# Tuning a minibinder against a helix-turn-helix domain

The target, a helix-turn-helix type 11 domain-containing protein from Sphingobium: MTRQRLGRRQKAILDRLGHGDWVKGRALADDVGVLPTIIFNYVTRLRDRGFEIEGHNVRGYRLARRTAA

The starting binder, a helical miniprotein of 77 residues: SKEARELLAELDRIFKELQKKYGSFVDQLEVFIEIVKEILKKAKSEEEKRVARKVLRQAKEVLAEQIEIEEAEAANQ

Predicted complex (target, then binder):
């Protein structure tokens, strides 16, 4: 299945998480320019599209690194 | 500021409640935009007006972006 087109803010989330480190939800929301609950919506939709985004109550969000098996 | 953070938190709670009522992100955003318009209309302080205008602009941009995604997906079918 090919990847679907992403909106501008969804791309911004992926770019912000692209280094693989944890980013707190409020920091991500501030950087993207939306409310924190909208970040949660975007993360859910990105997960539905196959992005492995990890969530942590304290640490925020992280894009999981692919590990070759 | 404290006033800005409190209004932002209230708006976030409002969006959270809309998620429970509406299954579509577009529907949630459309209803949210109308609520923020009413808050802006009734805002008394310049700080509240500034926050409401910022959130309204952001919500409209998010809605437009989501509509573009859904139109592109429909065109590919």
């Amino acid at each position: 299945m090919t990847r679907q087109r992403l909106g501008r803010r969804q791309k911004a989330i992926l770019d912000r998480l692209g280094h693989g480190d944890w980013v707190k939800g409020r920091a991500l929301a501030d950087d993207v320019g939306v409310l924190p609950t909208i970040i949660f919506n975007y993360v859910t939709r990105l997960r539905d599209r196959g992005f492995e985004i990890e969530g942590h109550n304290v640490r925020g969000y992280r894009l999981a690194r692919r590990t070759a098996a | 500021s404290k006033e800005a953070r409190e209004l932002l938190a209230e708006l976030d709670r409002i969006f959270k409640e809309l998620q429970k009522k509406y299954g579509s992100f577009v529907d949630q955003l459309e209803v949210f935009i109308e609520i923020v318009k009413e808050i802006l209309k009734k805002a008394k302080s310049e700080e509240e007006k500034r926050v409401a205008r910022k959130v309204l602009r952001q919500a409209k941009e998010v809605l437009a972006e989501q509509i573009e995604i859904e139109e592109a997906e429909a065109a590919n079918q």

The target site combined an arginine-rich stretch (Q4 to Q10), a loop (G33 to L35) and a helix carrying T37, I38, N41, Y42, R45 and R49. Binder helices 1 and 2 lay against the loop and helix, while helix 3 reached the arginines.

All structures and outcomes here were computed, not measured. Substitutions were always in the binder, and each variant was built from and compared with the best design so far, the reference.

## 1. L8D and E65W

Relative to the reference, this pair seemed to strongly disfavor complex formation. Binder L8 had grazed target L35, and E65 had formed a salt bridge with target R9. The variant could not be placed reliably, though burying a new charge or losing that bridge could each be costly.

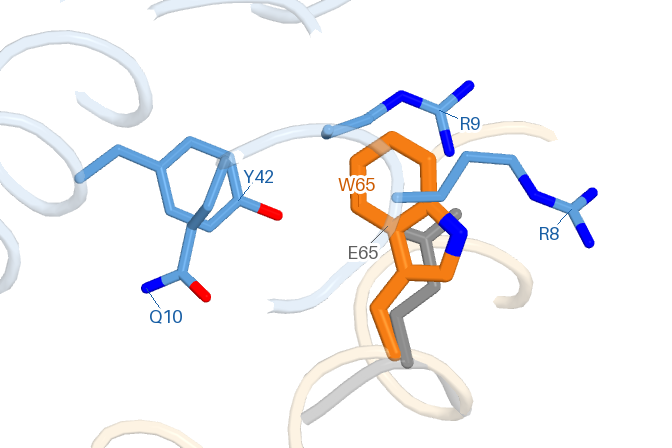
E65W laid onto the earlier pose near target R8, R9, Q10 and Y42, with the old side chain gray, the new one orange and target residues blue. Throughout, dashed lines are the polar contacts of just the one model drawn; the text goes by what most predictions agree on, which may be fewer bonds.

## 2. D12V and F32L

These substitutions strongly disfavored predicted binding, leaving no dependable pose. In helix 1, D12 had hydrogen-bonded to target T37, which valine's side chain cannot do. In helix 2, F32 had rested against target L35.

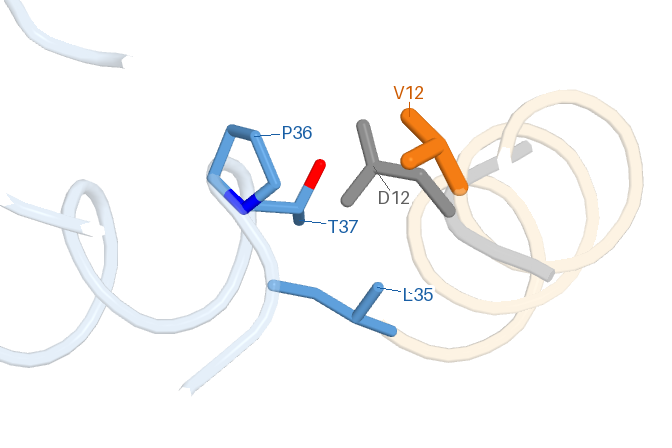
D12V laid onto the earlier pose beside target L35, P36 and T37.

## 3. Q58E and E65D

With these helix 3 substitutions, modelled binding weakened. E58 stayed against target G33 but lost the backbone hydrogen bond, consistent with a carboxylate lacking glutamine's donor. D65 bridged both target R8 and R9, so added charge pairing was not enough.

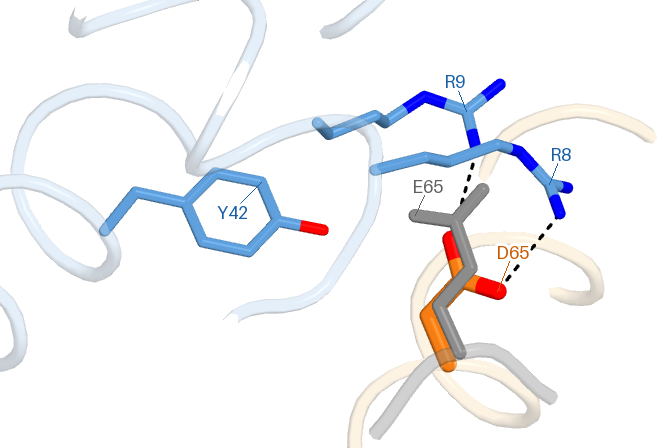
E65D with target R8, R9 and Y42.

## 4. E61Q and I69T

This pair lowered predicted affinity. Neutral Q61 reduced a salt bridge with target R9 to a hydrogen bond, while T69 gave up isoleucine's contact with target L6 and G7. Binder D12 also slipped off target L35, and F25 off R45.

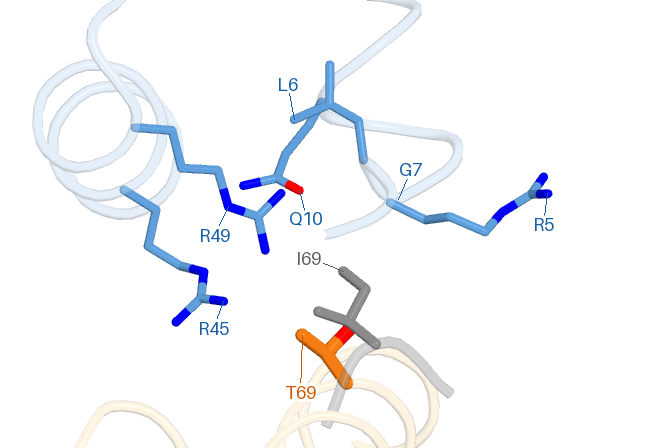
I69T among target R5, L6, G7, Q10, R45 and R49.

## 5. E65K and I69Q

The prediction was a large impairment, with no trustworthy pose. Lysine put a positive charge where glutamate had paired with target R9, suggesting repulsion. Glutamine made the contact with target L6 and G7 polar.

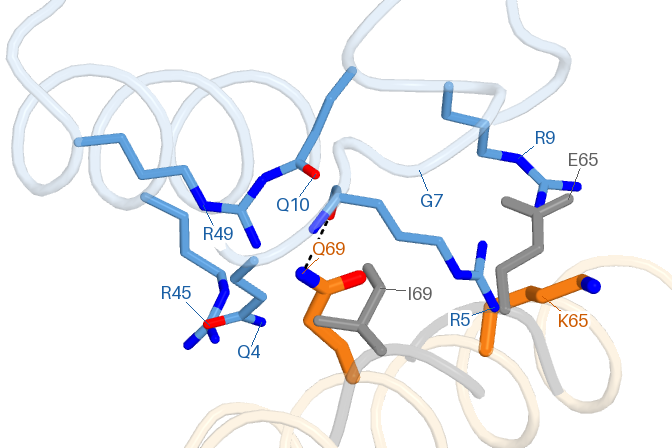
I69Q and E65K near target Q4, R5, G7, R9, Q10, R45 and R49.

## 6. L8A and I69V

These smaller side chains seemed to favor complex formation, and the variant became the reference. A8 still grazed target L35, and V69 sat lightly among target R5, L6, G7, Q10 and R49. Binder Q19 gained hydrogen bonds to target T37 as D12 lost one, and binder V55 met L35. The trimming may have let the helices settle differently.

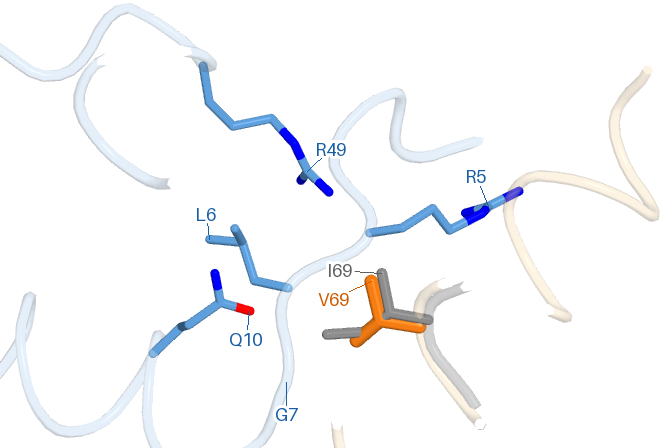
I69V with target R5, L6, G7, Q10 and R49.

## 7. R5Q and E65W

This combination strongly disfavored modelled binding, and its pose was unresolved. Binder R5 had made no lasting target contact, so suspicion fell on tryptophan removing the E65 salt bridge to target R9.

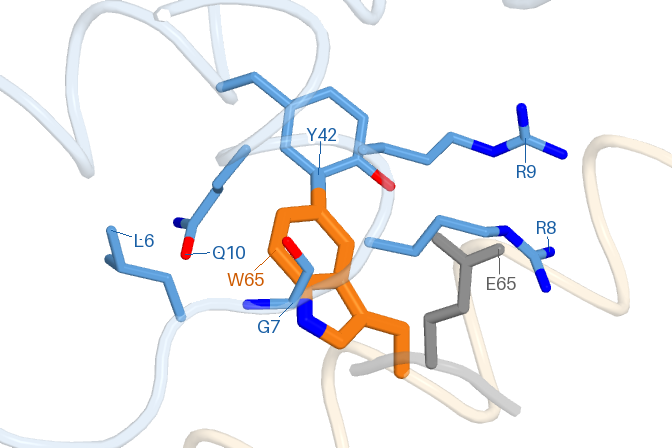
E65W near target L6 to Q10 and Y42.

## 8. A8Y and V62M

When these were introduced, predicted binding improved, and both were carried forward. Y8 settled against target L35, which alanine had only brushed. Valine 62 had reached only target R9, whereas the longer, flexible methionine also met V34, I38 and Y42. Binder L11 gained contact with L35 as V55 lost it. Fuller coverage of this hydrophobic patch plausibly explained the gain.

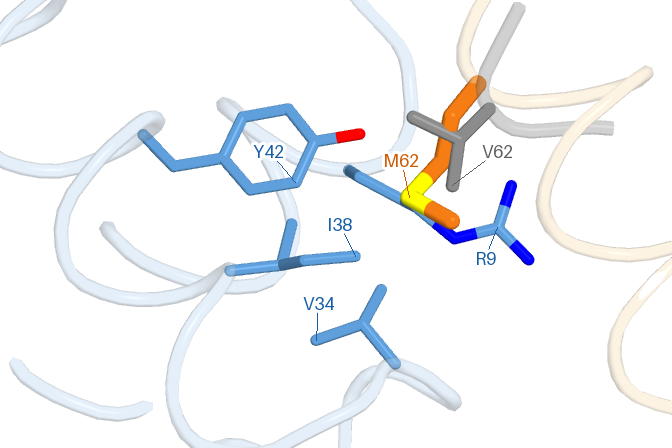
V62M against target R9, V34, I38 and Y42.

## 9. F15Y and F25E

This pair sharply lowered expected affinity and gave no reliable pose. Binder F15 had covered target T37 and I38, while F25 covered I38, N41 and Y42. An added hydroxyl or charge may have been hard to bury there.

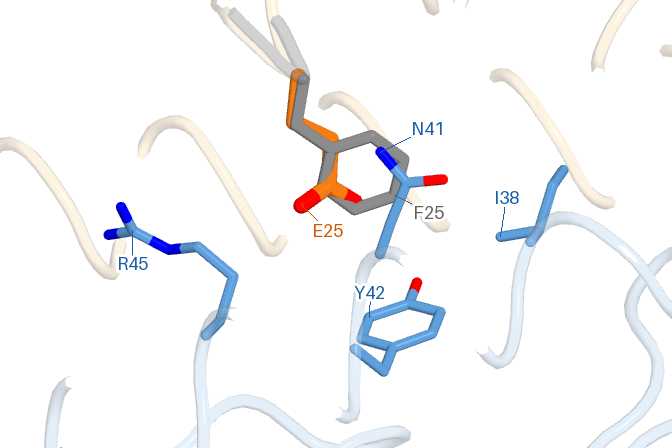
F25E laid onto the earlier pose near target I38, N41, Y42 and R45.

## 10. L11R and E73R

A large impairment was predicted. R11 kept leucine's contact with target L35, but binder Y8 lost its own. Near the end of helix 3, R73 forfeited salt bridges to target R45 and R49, and probably suited that positive surface poorly.

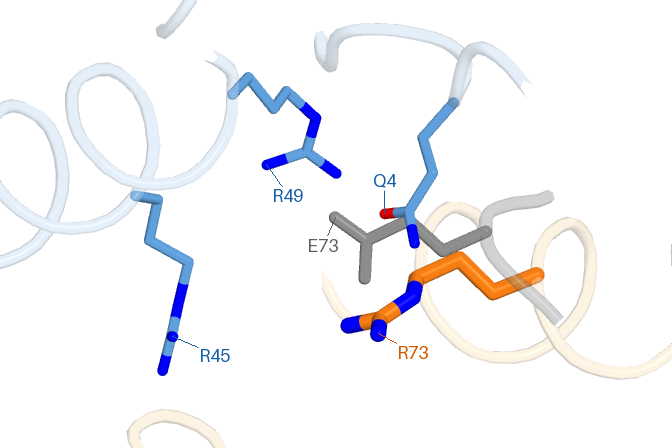
E73R near target Q4, R45 and R49.

## 11. D12L and E68Y

These substitutions seemed to strongly disfavor complex formation, with no convincing pose. Binder E68 had lacked a stable target contact, whereas D12 had hydrogen-bonded to the target T37 backbone. As in variant 2, a nonpolar side chain may have been unwelcome there.

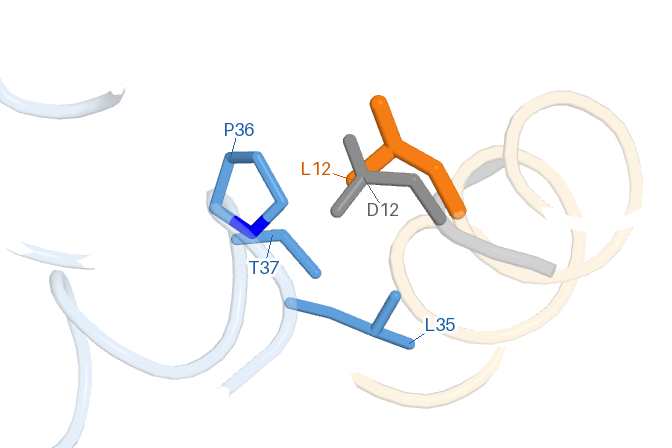
D12L beside target L35, P36 and T37.

## 12. Q19H and V69Y

The pair strongly disfavored predicted binding. H19 lay against target T37, F40 and N41 and still hydrogen-bonded to N41, but lost glutamine's bonds to T37, although binder D12 regained one. Y69 traded valine's light, scattered contacts for a seat against target R49.

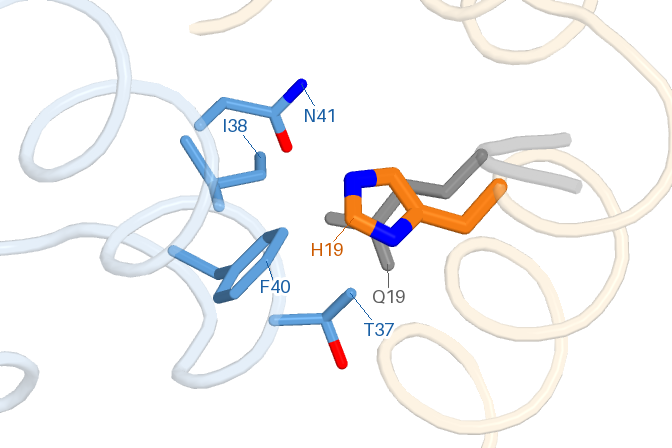
Q19H with target T37, I38, F40 and N41.

## 13. F25Y and Q28I

With these helix 2 substitutions, modelled binding weakened greatly and the pose became uncertain. Isoleucine could not keep Q28's hydrogen bond to target N41, and tyrosine added a hydroxyl to the ring covering target I38 and Y42. Either could have been responsible.

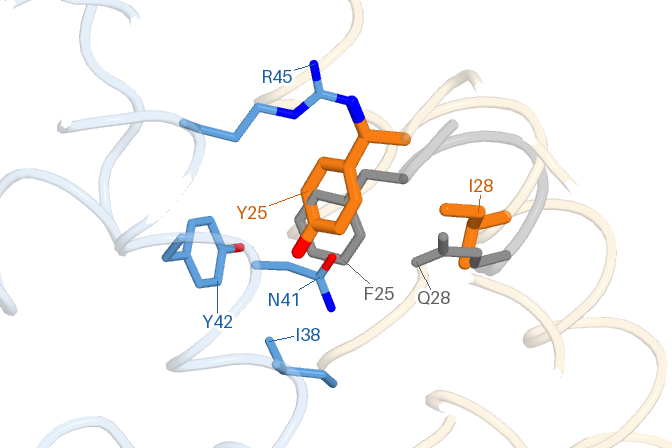
F25Y and Q28I near target I38, N41, Y42 and R45.

## 14. Q66N and N76Q

These conservative helix 3 changes lowered predicted affinity. N66 gained a hydrogen bond to target R45, while Q76 lost faint contacts with target R3 and R5. The contacts did not readily explain the decline.

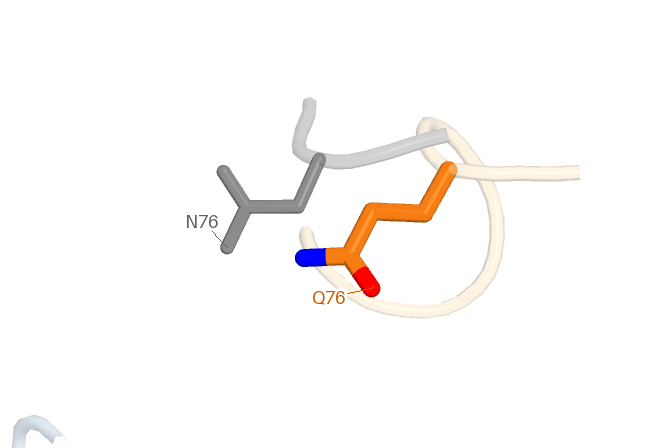
N76Q, with the old binder laid onto the new pose and no target residue close enough to draw.

## 15. D12S and F32L

The prediction was an impairment. S12 only skimmed target P36 and T37, without aspartate's backbone hydrogen bond, and L32 loosened the hold on target L35. Binder K16 came to rest on T37. Unlike variant 2, this one retained a pose, hinting that serine was better tolerated than valine, though the references differed.

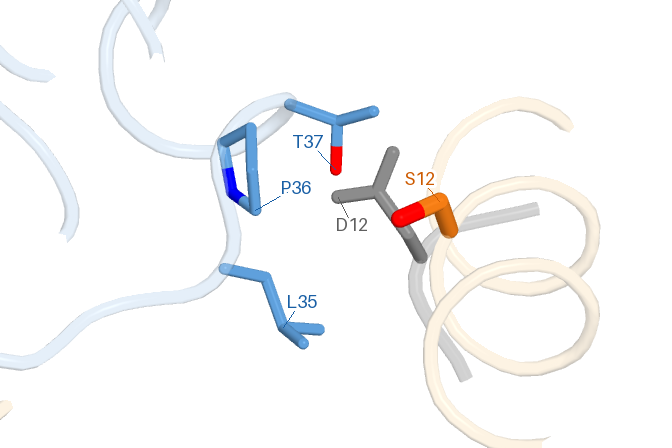
D12S beside target L35, P36 and T37.

## 16. E65K and A72R

This pair seemed to strongly disfavor complex formation. K65 lost the salt bridges to target R8 and R9, though binder E61 picked up R8. R72 replaced alanine's contact with target R5 with a nearby like charge. Both changes probably worked against the site's electrostatics.

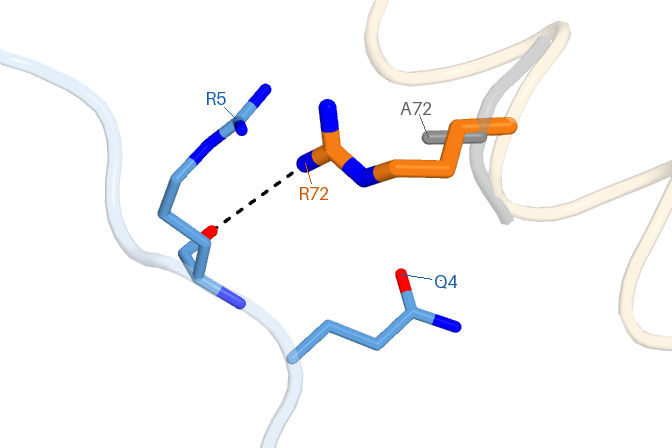
A72R near target Q4 and R5, with the old binder laid onto the new pose.

## 17. V69Y and E73D

These strongly disfavored computed binding. Y69 leaned on target R5 and R49 and hydrogen-bonded to R49, while the shorter D73 paired with R5 instead of R45 and R49. Contacts around target T37 also rearranged. As in variant 12, tyrosine may have been too bulky.

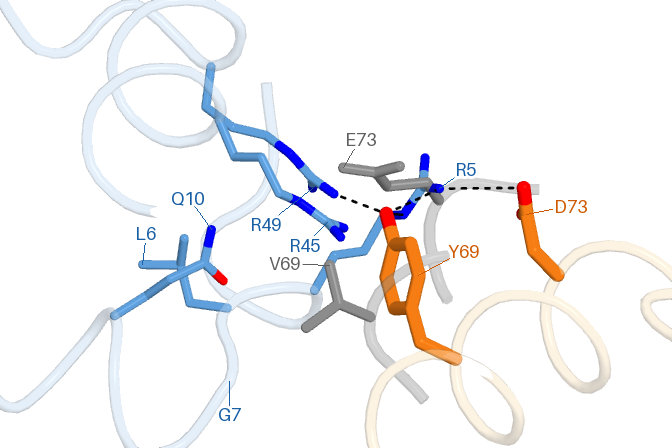
V69Y and E73D among target R5, L6, G7, Q10, R45 and R49.

## 18. F25T and E65W

When these were introduced, predicted binding fell sharply and the pose shifted. Small T25 left target I38 and Y42, only brushing N41 and R45. W65 lay against target Q10 and Y42 instead of bridging R8 and R9. New helix 1 contacts evidently did not compensate.

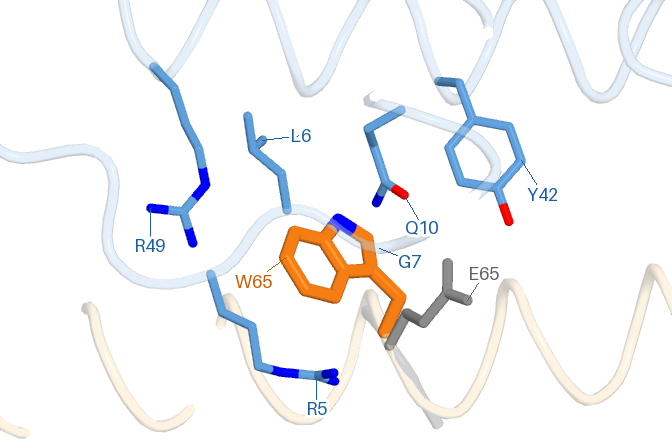
E65W near target R5, L6, G7, Q10, Y42 and R49, with the old binder laid onto the new pose.

## 19. L7A and D12T

This pair raised predicted affinity and was kept. Binder position 7 had no lasting target contact either way. T12 rested on target T37 but gave up the backbone hydrogen bond and contacts with L35 and P36. Binder K16 joined T37, and L11 left L35. The contacts did not explain the gain, though threonine's mix of methyl and hydroxyl may have suited this spot.

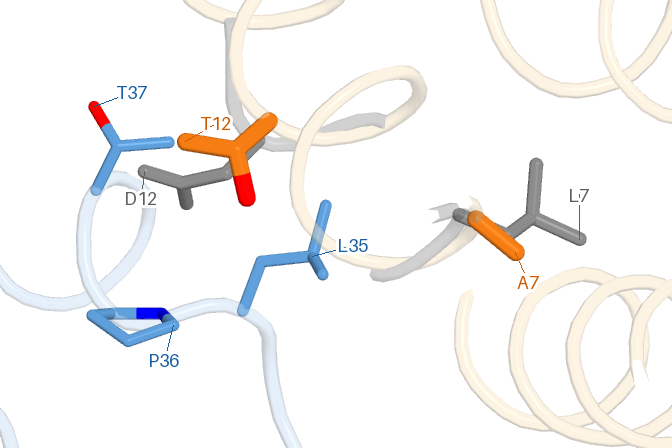
D12T and L7A, with target L35, P36 and T37.

## The final design

Variant 19 was the best overall, with a confidently modelled interface and predicted binding far better than the start. It carried L7A, L8Y, D12T, V62M and I69V.

Final sequence: SKEAREAYAELTRIFKELQKKYGSFVDQLEVFIEIVKEILKKAKSEEEKRVARKVLRQAKEMLAEQIEVEEAEAANQ

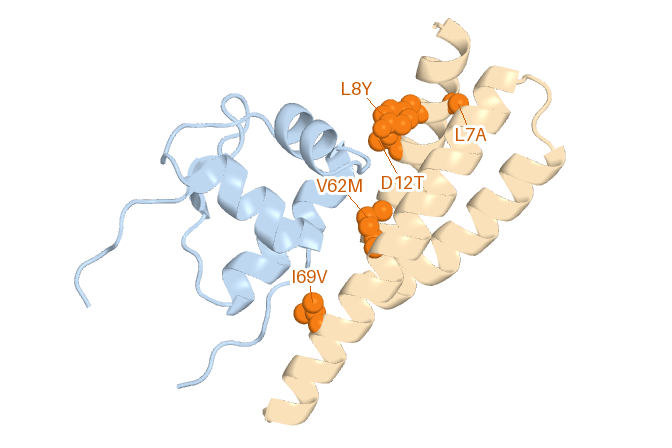
The final complex, with the target pale blue, the binder pale orange and side chains that differ from the start as orange spheres.

## What this target wants

Substitutions always came in pairs, so preferences at individual positions remain inferences.

The predictions favor a hydrophobic center: binder Y8 and F32 on target L35, F15 and F25 around target I38, and M62 reaching target V34, I38 and Y42. Around it, they favor binder glutamines at 19, 28 and 58, hydrogen-bonding to target T37, N41 and the G33 backbone. Along helix 3, they favor glutamates at 61, 65 and 73, facing target R9 and R49. Binder position 12 did best with threonine, and position 69 with compact, nonpolar valine.

They argue against positive charges facing the target's arginines, tryptophan at binder position 65, polar or bulky residues at 69, purely nonpolar ones at 12, and replacing F25. An extra hydrogen bond or salt bridge was no guarantee of better predicted binding.